Client: The target is a phage tail protein from an unclassified Campylobacter, possibly just one domain of it. Its site is an exposed strand with a largely hydrophobic surface alongside.

The target sequence: MATQRVKNISYLARVELDLSEAEVSGDIFIIPSGAEILALNVEVAEAGDAGLKIDLGLNDSAEFFANDLTIDILGNHASSVVTTSTKESLINYTLSTNATQGKLIFRLHYFLPSEILAEY

My starting minibinder, of 82 residues: DSKEELRELIKEAAEEAIEQLAQIKNNYGKAMKMEITSTIYYEDEDGDTYTVTLYFELEDGKIYASFDSDYGDEGFDFYEFQ

Structure prediction before any mutation:
């Protein structure tokens, strides 16, 4: 009989983005292969320009986590996607246009299973 | 032993968090501020438990780290990335 102990390591990553200095798109998080992505959300801490929206993507899939979230009013958005990364990946954002104001807080909760200590 | 195993887990968690912050630092510089909280919960076969919380922060292009541990400070080094 084998006993396996799994590392219990979780990561809460929080990124604050100043929209007045932000590029129209960019990478927010780098995710190792095999990571369990449990939650990704966006808080609008300061409202962006009127009509401003944001997409949340994974690698080349720019809308993987969310599409056209409104960020010109205070509030919170949560992606409904829960997934396992299949390779080292980039979670990214794309704004609908250049921004001149606003502040976003991204929160990512992921579990990173590392090499498992096994007793055989 | 279990304490050496936990120390290796702390090092692995710290290295992962620092790699995450370095990726953001390289891409965005001062446009983003990032905080990572990593929590290790480890229960050995005798039921003894260890909790280590690591805190990492990217601000103004610099990375800062600290931790709080029931385990102690063995084998963990704080450093700053460019």
């Amino acid at each position: 009989m084998a006993t396996q102990r799994v590392k219990n390591i979780s990561y809460l990553a929080r990124v604050e983005l100043d929209l007045s200095e932000a590029e129209v798109s960019g990478d927010i998080f780098i995710i190792p292969s095999g990571a369990e992505i449990l939650a990704l959300n966006v808080e609008v801490a300061e409202a962006g320009d009127a009509g401003l929206k944001i997409d949340l993507g994974l690698n080349d899939s720019a809308e993987f986590f969310a599409n056209d979230l409104t960020i010109d009013i205070l509030g919170n958005h949560a992606s409904s996607v829960v997934t396992t990364s299949t390779k080292e990946s980039l979670i990214n954002y794309t704004l609908s246009t250049n921004a001149t104001q606003g502040k976003l807080i991204f929160r990512l909760h992921y579990f990173l299973p590392s090499e498992i200590l096994a007793e055989y | 032993d279990s304490k050496e195993e936990l120390r290796e887990l702390i090092k692995e968690a710290a290295e992962e968090a620092i790699e995450q912050l370095a990726q953001i630092k390289n891409n965005y510089g001062k446009a983003m501020k990032m905080e990572i909280t990593s929590t290790i919960y480890y229960e050995d076969e005798d039921g003894d438990t260890y909790t280590v919380t690591l805190y990492f922060e990217l601000e103004d292009g610099k990375i800062y780290a600290s931790f709080d541990s029931d385990y102690g400070d063995e084998g963990f080094d704080f450093y700053e990335f460019q």

How do they meet?

Consultant: The binder's first strand pairs with the target's from Asn8 to Glu16, while its first helix covers target Ile9, Tyr11 and Ile28 through Ile30. Every structure and binding outcome here is computed, not measured. Each step edits the best binder so far, the parent.

Client: I'm considering p.Glu16Ile/p.Gln23Phe/p.Ala31Lys. In the helix, Glu16 rests against target Tyr11, Pro32 and Leu112, and Gln23 against target Ile30. Loop residue Ala31 shares a backbone hydrogen bond with target Asp18. Worth it?

Consultant: Probably, yes. A gain in binding is predicted, so this becomes the parent. Ile16 keeps target Tyr11 and Leu112, Phe23 spans target Asp27, Ile30 and Leu90, and Lys31 loses the backbone bond and grazes target Glu21. Nonpolar side chains plausibly suit this surface, though no edit is isolated.

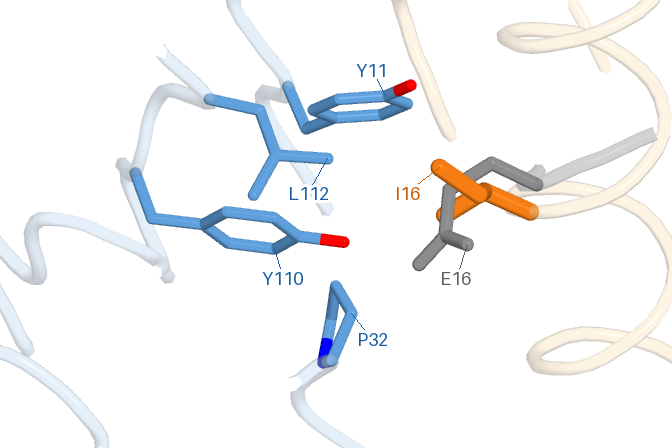
The p.Glu16Ile edit, old side chain gray and new orange, with target Tyr11, Pro32, Tyr110 and Leu112 in blue. Only one of the repeated predictions is pictured each time, with dashes for its possible hydrogen bonds; the text counts only contacts that most of the models share.

Client: Helix residue Glu5 only brushes target Arg5, Lys7 and Ile116. Does p.Glu5Tyr strengthen or weaken binding?

Consultant: Neither; predicted binding stays about the same, and the parent stands. Tyr5 just reaches target Glu119, apparently swapping one marginal contact for another.

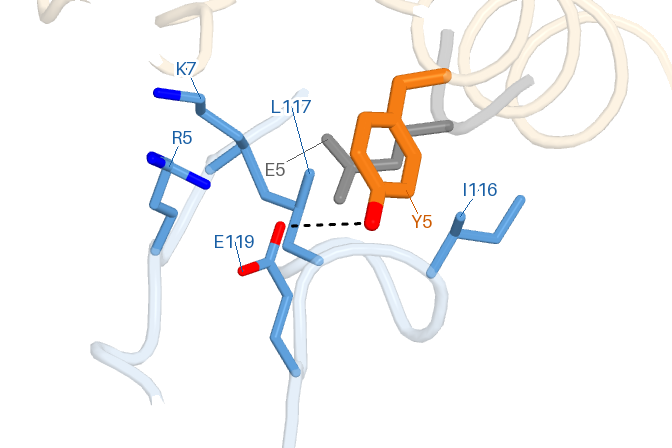
The p.Glu5Tyr edit with target Arg5, Lys7, Ile116 and Glu119.

Client: Helix residue Ala13 sits against target Ile9, and loop residue Glu45 grazes target Arg5. Is p.Ala13Ile/p.Glu45Lys a stronger or weaker candidate?

Consultant: Weaker, the predictions suggest, so it is dropped. Ile13 meets target Ile9 and Tyr11, and Lys45 target Tyr120. However, binder Ile40 leaves target Ile9, and binder Tyr41 loses its backbone bond to target Asn8. Extra bulk may pry the strands apart.

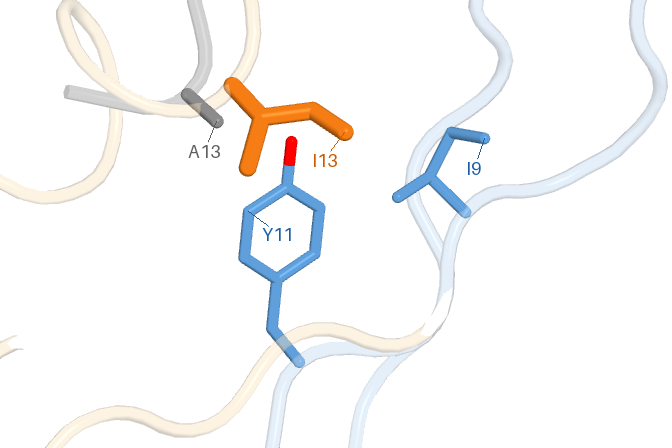
The p.Ala13Ile edit with target Ile9 and Tyr11.

Client: Is p.Glu5Arg/p.Glu35Ser worthwhile? Glu5 has those light contacts, and strand residue Glu35 pairs with the backbone of target Arg14.

Consultant: Not for binding; no change is expected, and the parent stays. Binder Arg5 finds no lasting partner, while Ser35 keeps the pairing, which uses no side-chain atoms.

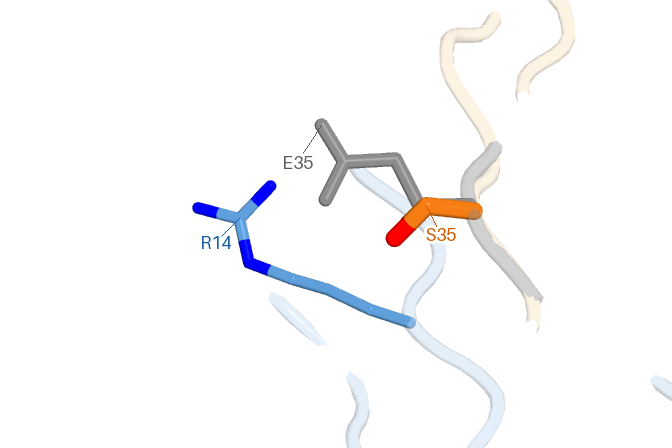
The p.Glu35Ser edit with target Arg14.

Client: Strand residue Thr37 pairs with the backbone of target Leu12. Does p.Thr37Ile strengthen or weaken binding?

Consultant: It is predicted to strengthen it, and joins the parent. The pairing holds, binder Ala13's backbone gains a hydrogen bond to target Tyr11, and binder Ser38 gains one to target Ser10's backbone. Isoleucine favors strands and may help seat this one.

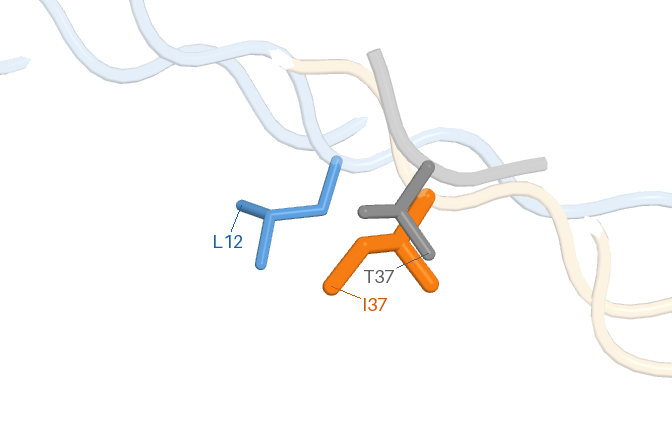
The p.Thr37Ile edit with target Leu12.

Client: Besides that bond, Ser38 touches target Tyr11. Would p.Ser38Asp be stronger or weaker?

Consultant: Much weaker, by prediction, so serine stays. Asp38 still touches target Tyr11, but both newly gained hydrogen bonds vanish. A carboxylate cannot donate as the hydroxyl does, and is probably costly to bury.

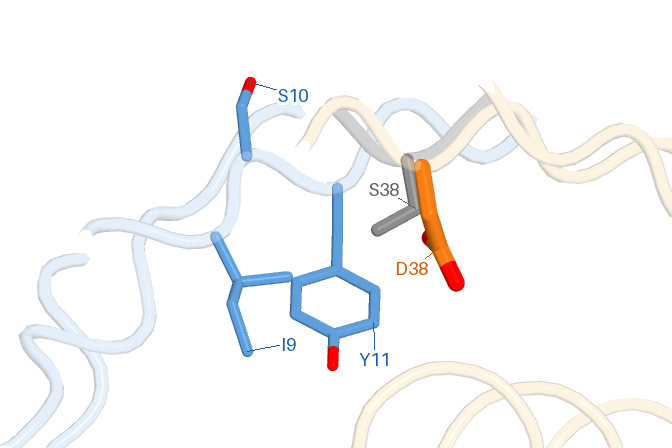
The p.Ser38Asp edit with target Ile9, Ser10 and Tyr11.

Client: What about p.Leu9Gln/p.Lys31Phe/p.Lys33Glu? Helix residue Leu9 skims target Ile9, Lys31 skims target Glu16 and Glu21, and strand residue Lys33 pairs with target Glu16's backbone. Worth trying?

Consultant: Probably not; binding is predicted to fall sharply, and the parent stands. The binder cannot be placed reliably, so contacts offer no explanation.

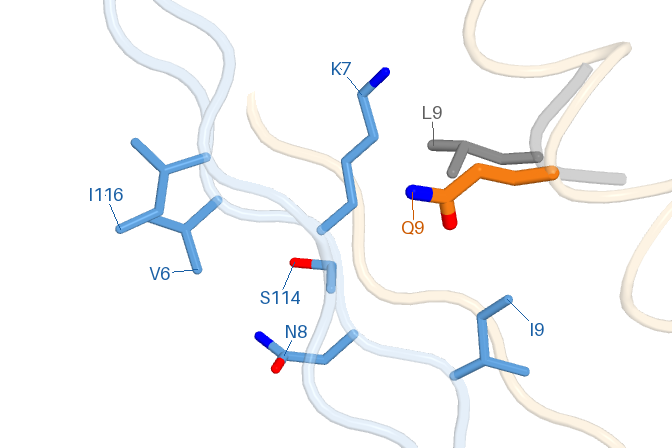
The p.Leu9Gln edit with target Lys7, Asn8, Ile9 and Ile116.

Client: Helix residue Glu19 lies near target Glu88, also negative, while Phe67 in the third strand has no consistent target contact. Does p.Glu19Arg/p.Phe67Met strengthen or weaken binding?

Consultant: Strengthening is predicted, and both edits carry forward. Arg19 forms a salt bridge with target Glu88, while Met67 stays off the interface. Turning repulsion into attraction is the likely reason, although Met67 could contribute indirectly.

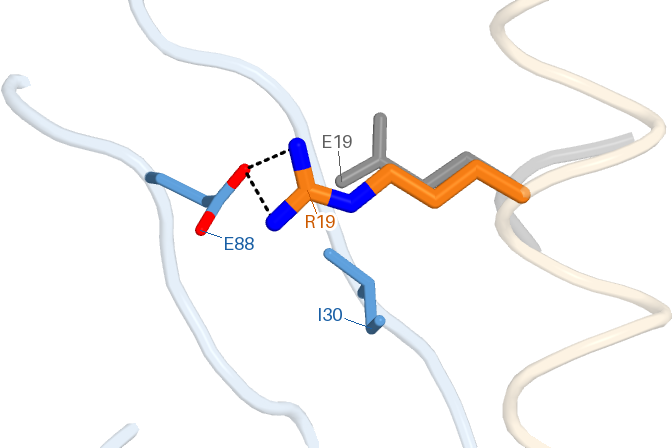
The p.Glu19Arg edit with target Ile30 and Glu88.

Client: Strand residues Lys33 and Thr39 pair with target Glu16 and Ser10. Is p.Lys33Glu/p.Thr39Ile a stronger or weaker candidate?

Consultant: Far weaker in the predictions, so neither is kept. Both pairings survive, but Glu33 puts negative charge beside target Glu16, and binder Ser38 loses its bond to target Ser10. Repulsion would fit both variants carrying Glu33, though neither isolates it.

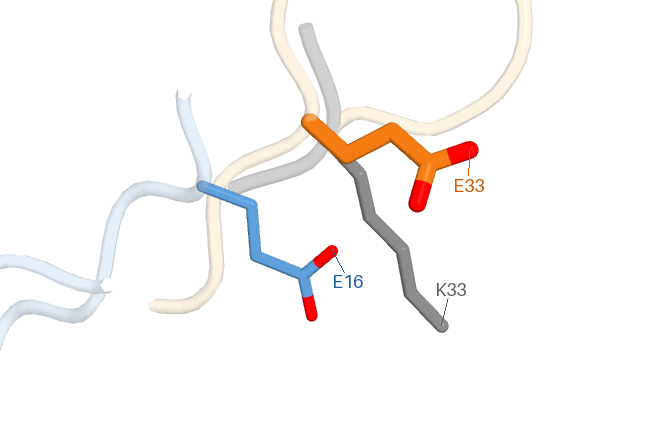
The p.Lys33Glu edit with target Glu16.

Client: Arg19 bridges to target Glu88, and strand residue Glu43 brushes target Arg5 and Val6. Is p.Arg19Tyr/p.Glu43Asp worth it?

Consultant: Probably not; a large drop is predicted, so the parent stays. Tyr19 touches target Ile30 and hydrogen-bonds to Glu88, and Asp43 makes a backbone bond with target Arg5. These apparently cannot offset losing the salt bridge and the bonds from binder Gln20 and Ser38 to the target backbone.

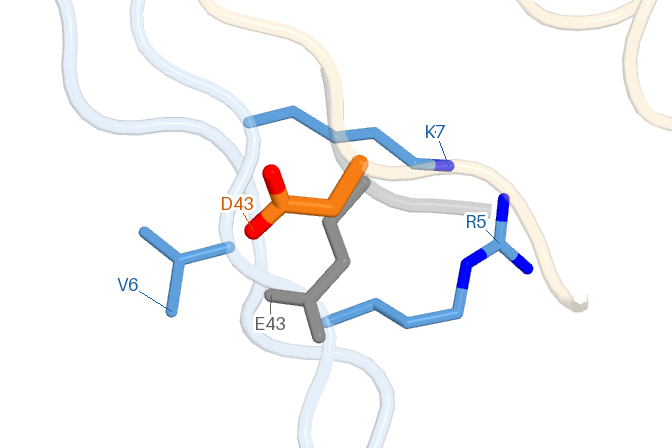
The p.Glu43Asp edit with target Arg5, Val6 and Lys7.

Client: Glu35 still pairs with target Arg14. Does p.Glu35Thr strengthen or weaken binding?

Consultant: Neither; predicted binding holds level, and the parent is unchanged. Thr35 makes the same backbone bond, which seems to be what matters here.

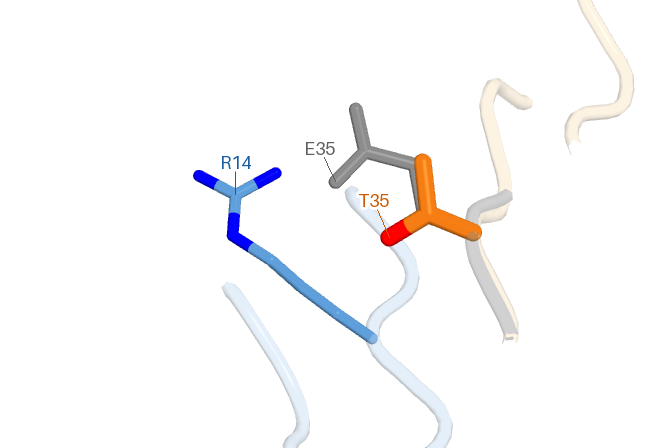
The p.Glu35Thr edit with target Arg14.

Client: In the helix, Glu12 contacts target Ile9 and Ala17 grazes target Tyr11. Strand residue Ile36 covers target Ala13. Would p.Glu12Asp/p.Ala17Val/p.Ile36Gly be stronger or weaker?

Consultant: Weaker, as modelled, and it is set aside. Val17 presses against target Tyr11, but Asp12 and Gly36 hardly reach the target, and binder Met34 loses target Phe29. Glycine may leave a cavity and loosen the strand, though the blame could be shared.

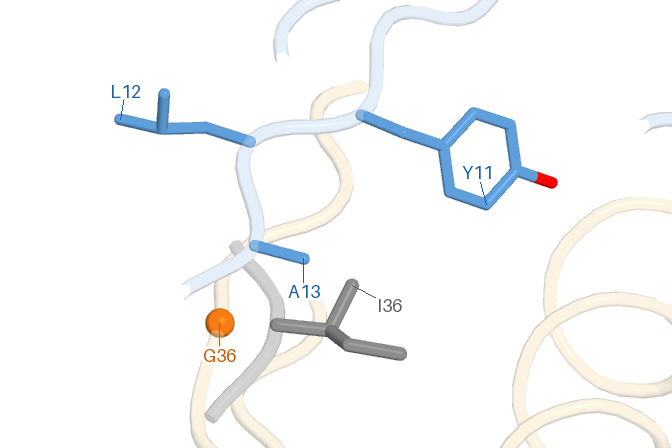
The p.Ile36Gly edit with target Tyr11, Leu12 and Ala13.

Client: In this parent, Glu5 forms a salt bridge with target Arg5, and loop residue Met32 lies against target Val15 and Leu17. Is p.Glu5Arg/p.Met32His worthwhile?

Consultant: Probably not; binding is predicted to fall steeply, so both are dropped. Binder Arg5 approaches the positive target Lys7, and His32 only skims target Glu16 and Leu17. Since p.Glu5Arg is tolerated in an earlier step, lost methionine packing is the likelier cause.

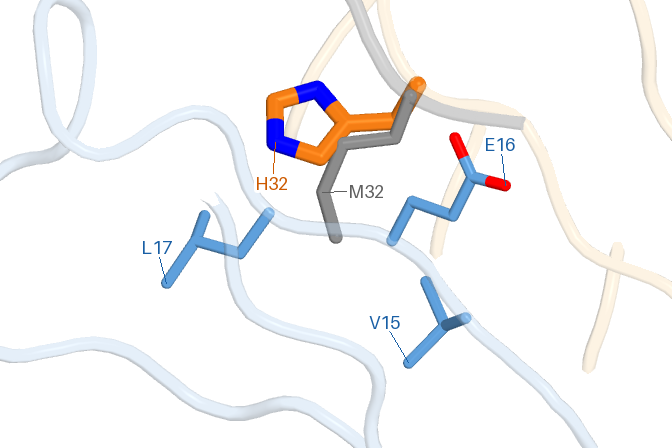
The p.Met32His edit with target Val15, Glu16 and Leu17.

Client: Strand residue Met34 nestles against target Val15 and Phe29, and Glu45 grazes target Arg5. Does p.Met34Tyr/p.Glu45Asp strengthen or weaken binding?

Consultant: It is predicted to weaken it greatly, and the parent stands. Tyr34 keeps both partners and Asp45 has none, while binder Gln20 and Ser38 lose their bonds to the target backbone. The rigid ring may crowd a space that flexible methionine fits.

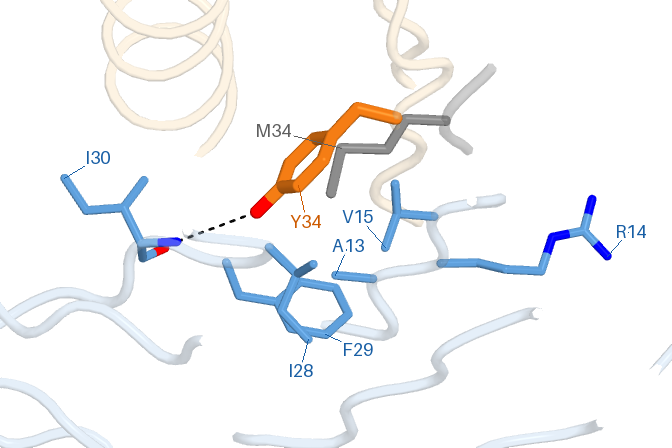
The p.Met34Tyr edit with target Val15, Ile28, Phe29 and Ile30.

Client: Helix residue Lys25 has no regular target contact. Is p.Lys25Leu a stronger or weaker candidate?

Consultant: Stronger, the predictions suggest, making it the parent. Leu25 also stays clear of the target, but binder Ile16 gains target Pro32 and binder Tyr42 gains target Arg5. Its own contacts explain nothing; perhaps it steadies the binder's fold.

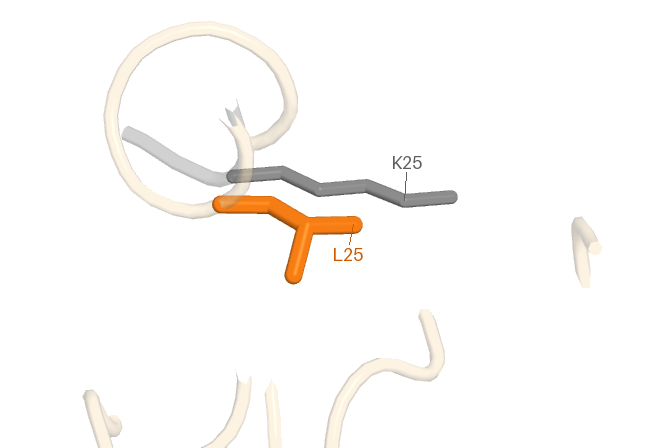
The p.Lys25Leu edit, with no target residue near enough to draw.

Client: Is p.Glu35Thr worth it on this parent, where Glu35 again pairs with target Arg14?

Consultant: Not for binding; no change is expected, so it isn't kept. The pairing persists, and binder Tyr28 picks up target Ile28 without apparent benefit.

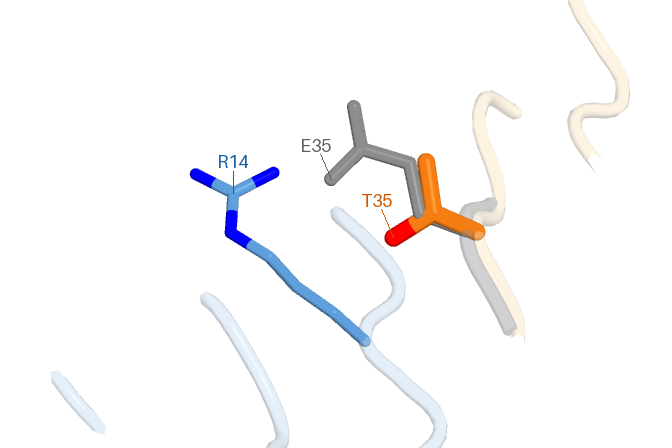
The p.Glu35Thr edit beside target Arg14.

Client: Glu5 touches and bridges to target Arg5, Glu35 has its pairing, and Glu45 brushes target Thr3 and Gln4. Does p.Glu5Asp/p.Glu35Asn/p.Glu45Leu strengthen or weaken binding?

Consultant: Neither; predicted binding is similar, and the parent remains. Asp5 keeps the bridge and Asn35 the pairing. Leu45 leans on target Arg5, probably too peripheral a contact to matter.

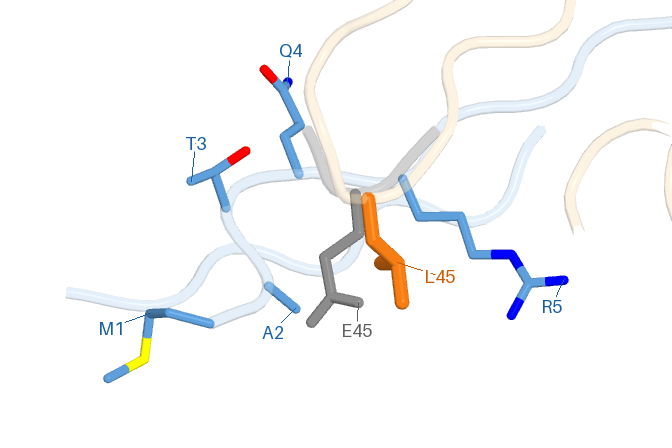
The p.Glu45Leu edit with target Thr3, Gln4 and Arg5.

Client: Phe23 covers target Asp27, Ile28 and Ile30. Helix residue Tyr28 touches target Leu17 and Asp27, bonding to the latter's backbone, and Lys33 pairs with target Glu16. Would p.Phe23Tyr/p.Tyr28Lys/p.Lys33His be stronger or weaker?

Consultant: Far weaker, by prediction, so none is kept. Tyr23 hydrogen-bonds to target Asp27 and His33 stays paired, but Lys28 loses target Leu17 and the backbone bond. Binder Lys31 also loses a salt bridge with target Glu21. Removing the ring at position 28 plausibly contributes.

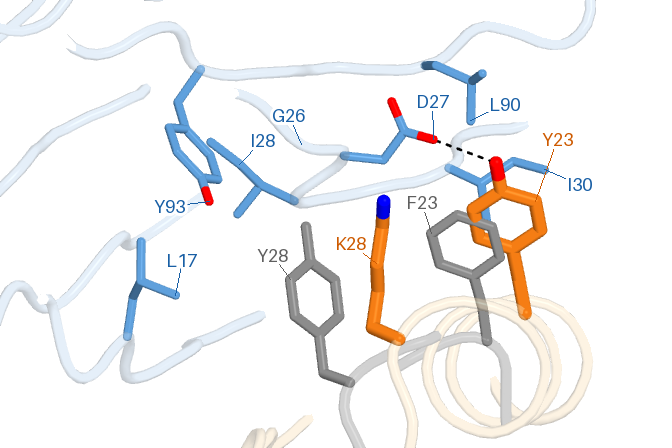
The p.Phe23Tyr/p.Tyr28Lys edits with target Leu17, Asp27, Ile28, Ile30 and Leu90.

Client: Is p.Phe23Tyr worthwhile alone, starting from those same Phe23 contacts?

Consultant: Probably not; binding is predicted to fall, though less than with the triple edit, and phenylalanine stays. Tyr23 bonds to target Asp27 and reaches Leu90 but leaves Ile28, and binder Lys31 again loses its bridge. The hydroxyl may pull the ring from a better seat.

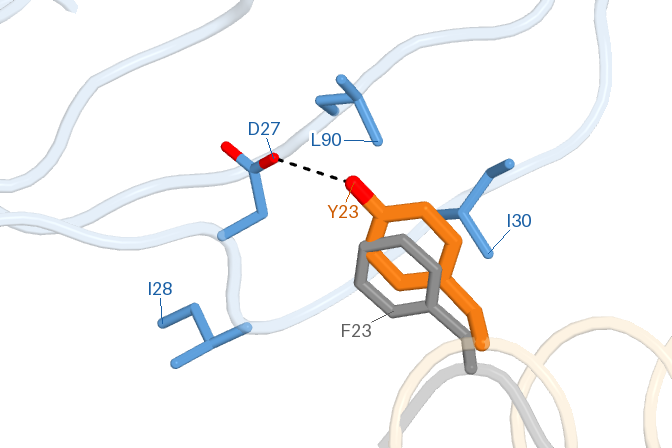
The p.Phe23Tyr edit with target Asp27, Ile28, Ile30 and Leu90.

Client: Which design is best overall?

Consultant: The one carrying p.Glu16Ile/p.Glu19Arg/p.Gln23Phe/p.Lys25Leu/p.Ala31Lys/p.Thr37Ile/p.Phe67Met. It is predicted to bind far better than the start, with a confidently modelled interface.

Its sequence: DSKEELRELIKEAAEIAIRQLAFILNNYGKKMKMEIISTIYYEDEDGDTYTVTLYFELEDGKIYASMDSDYGDEGFDFYEFQ

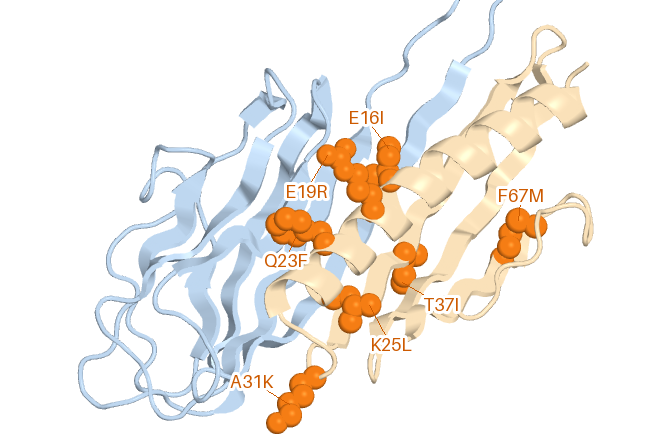
The whole final complex, target pale blue and binder pale orange, with side chains that differ from the start as orange spheres.

Client: So what does this target want from a binder?

Consultant: The predictions favor a binder strand, residues 33 to 43, paired along target Val6 to Glu16. On the binder, they favor flexible nonpolar Met32 and Met34, branched Ile36 and Ile37, and a small hydrogen-bond donor at Ser38.

In the binder's helix, they favor small Ala13, nonpolar Ile16 and Phe23, Gln20 and Tyr28 bonding to the target backbone, and positive Arg19 facing target Glu88. Leu25 seems to help indirectly, while binder positions 5 and 35 tolerate varied side chains.

They argue against aspartate at binder position 38 and tyrosine at 23. Less certainly, because those edits come in groups, they also disfavor bulk at 13, lysine at 28, histidine at 32, negative charge at 33, a large ring at 34 and glycine at 36.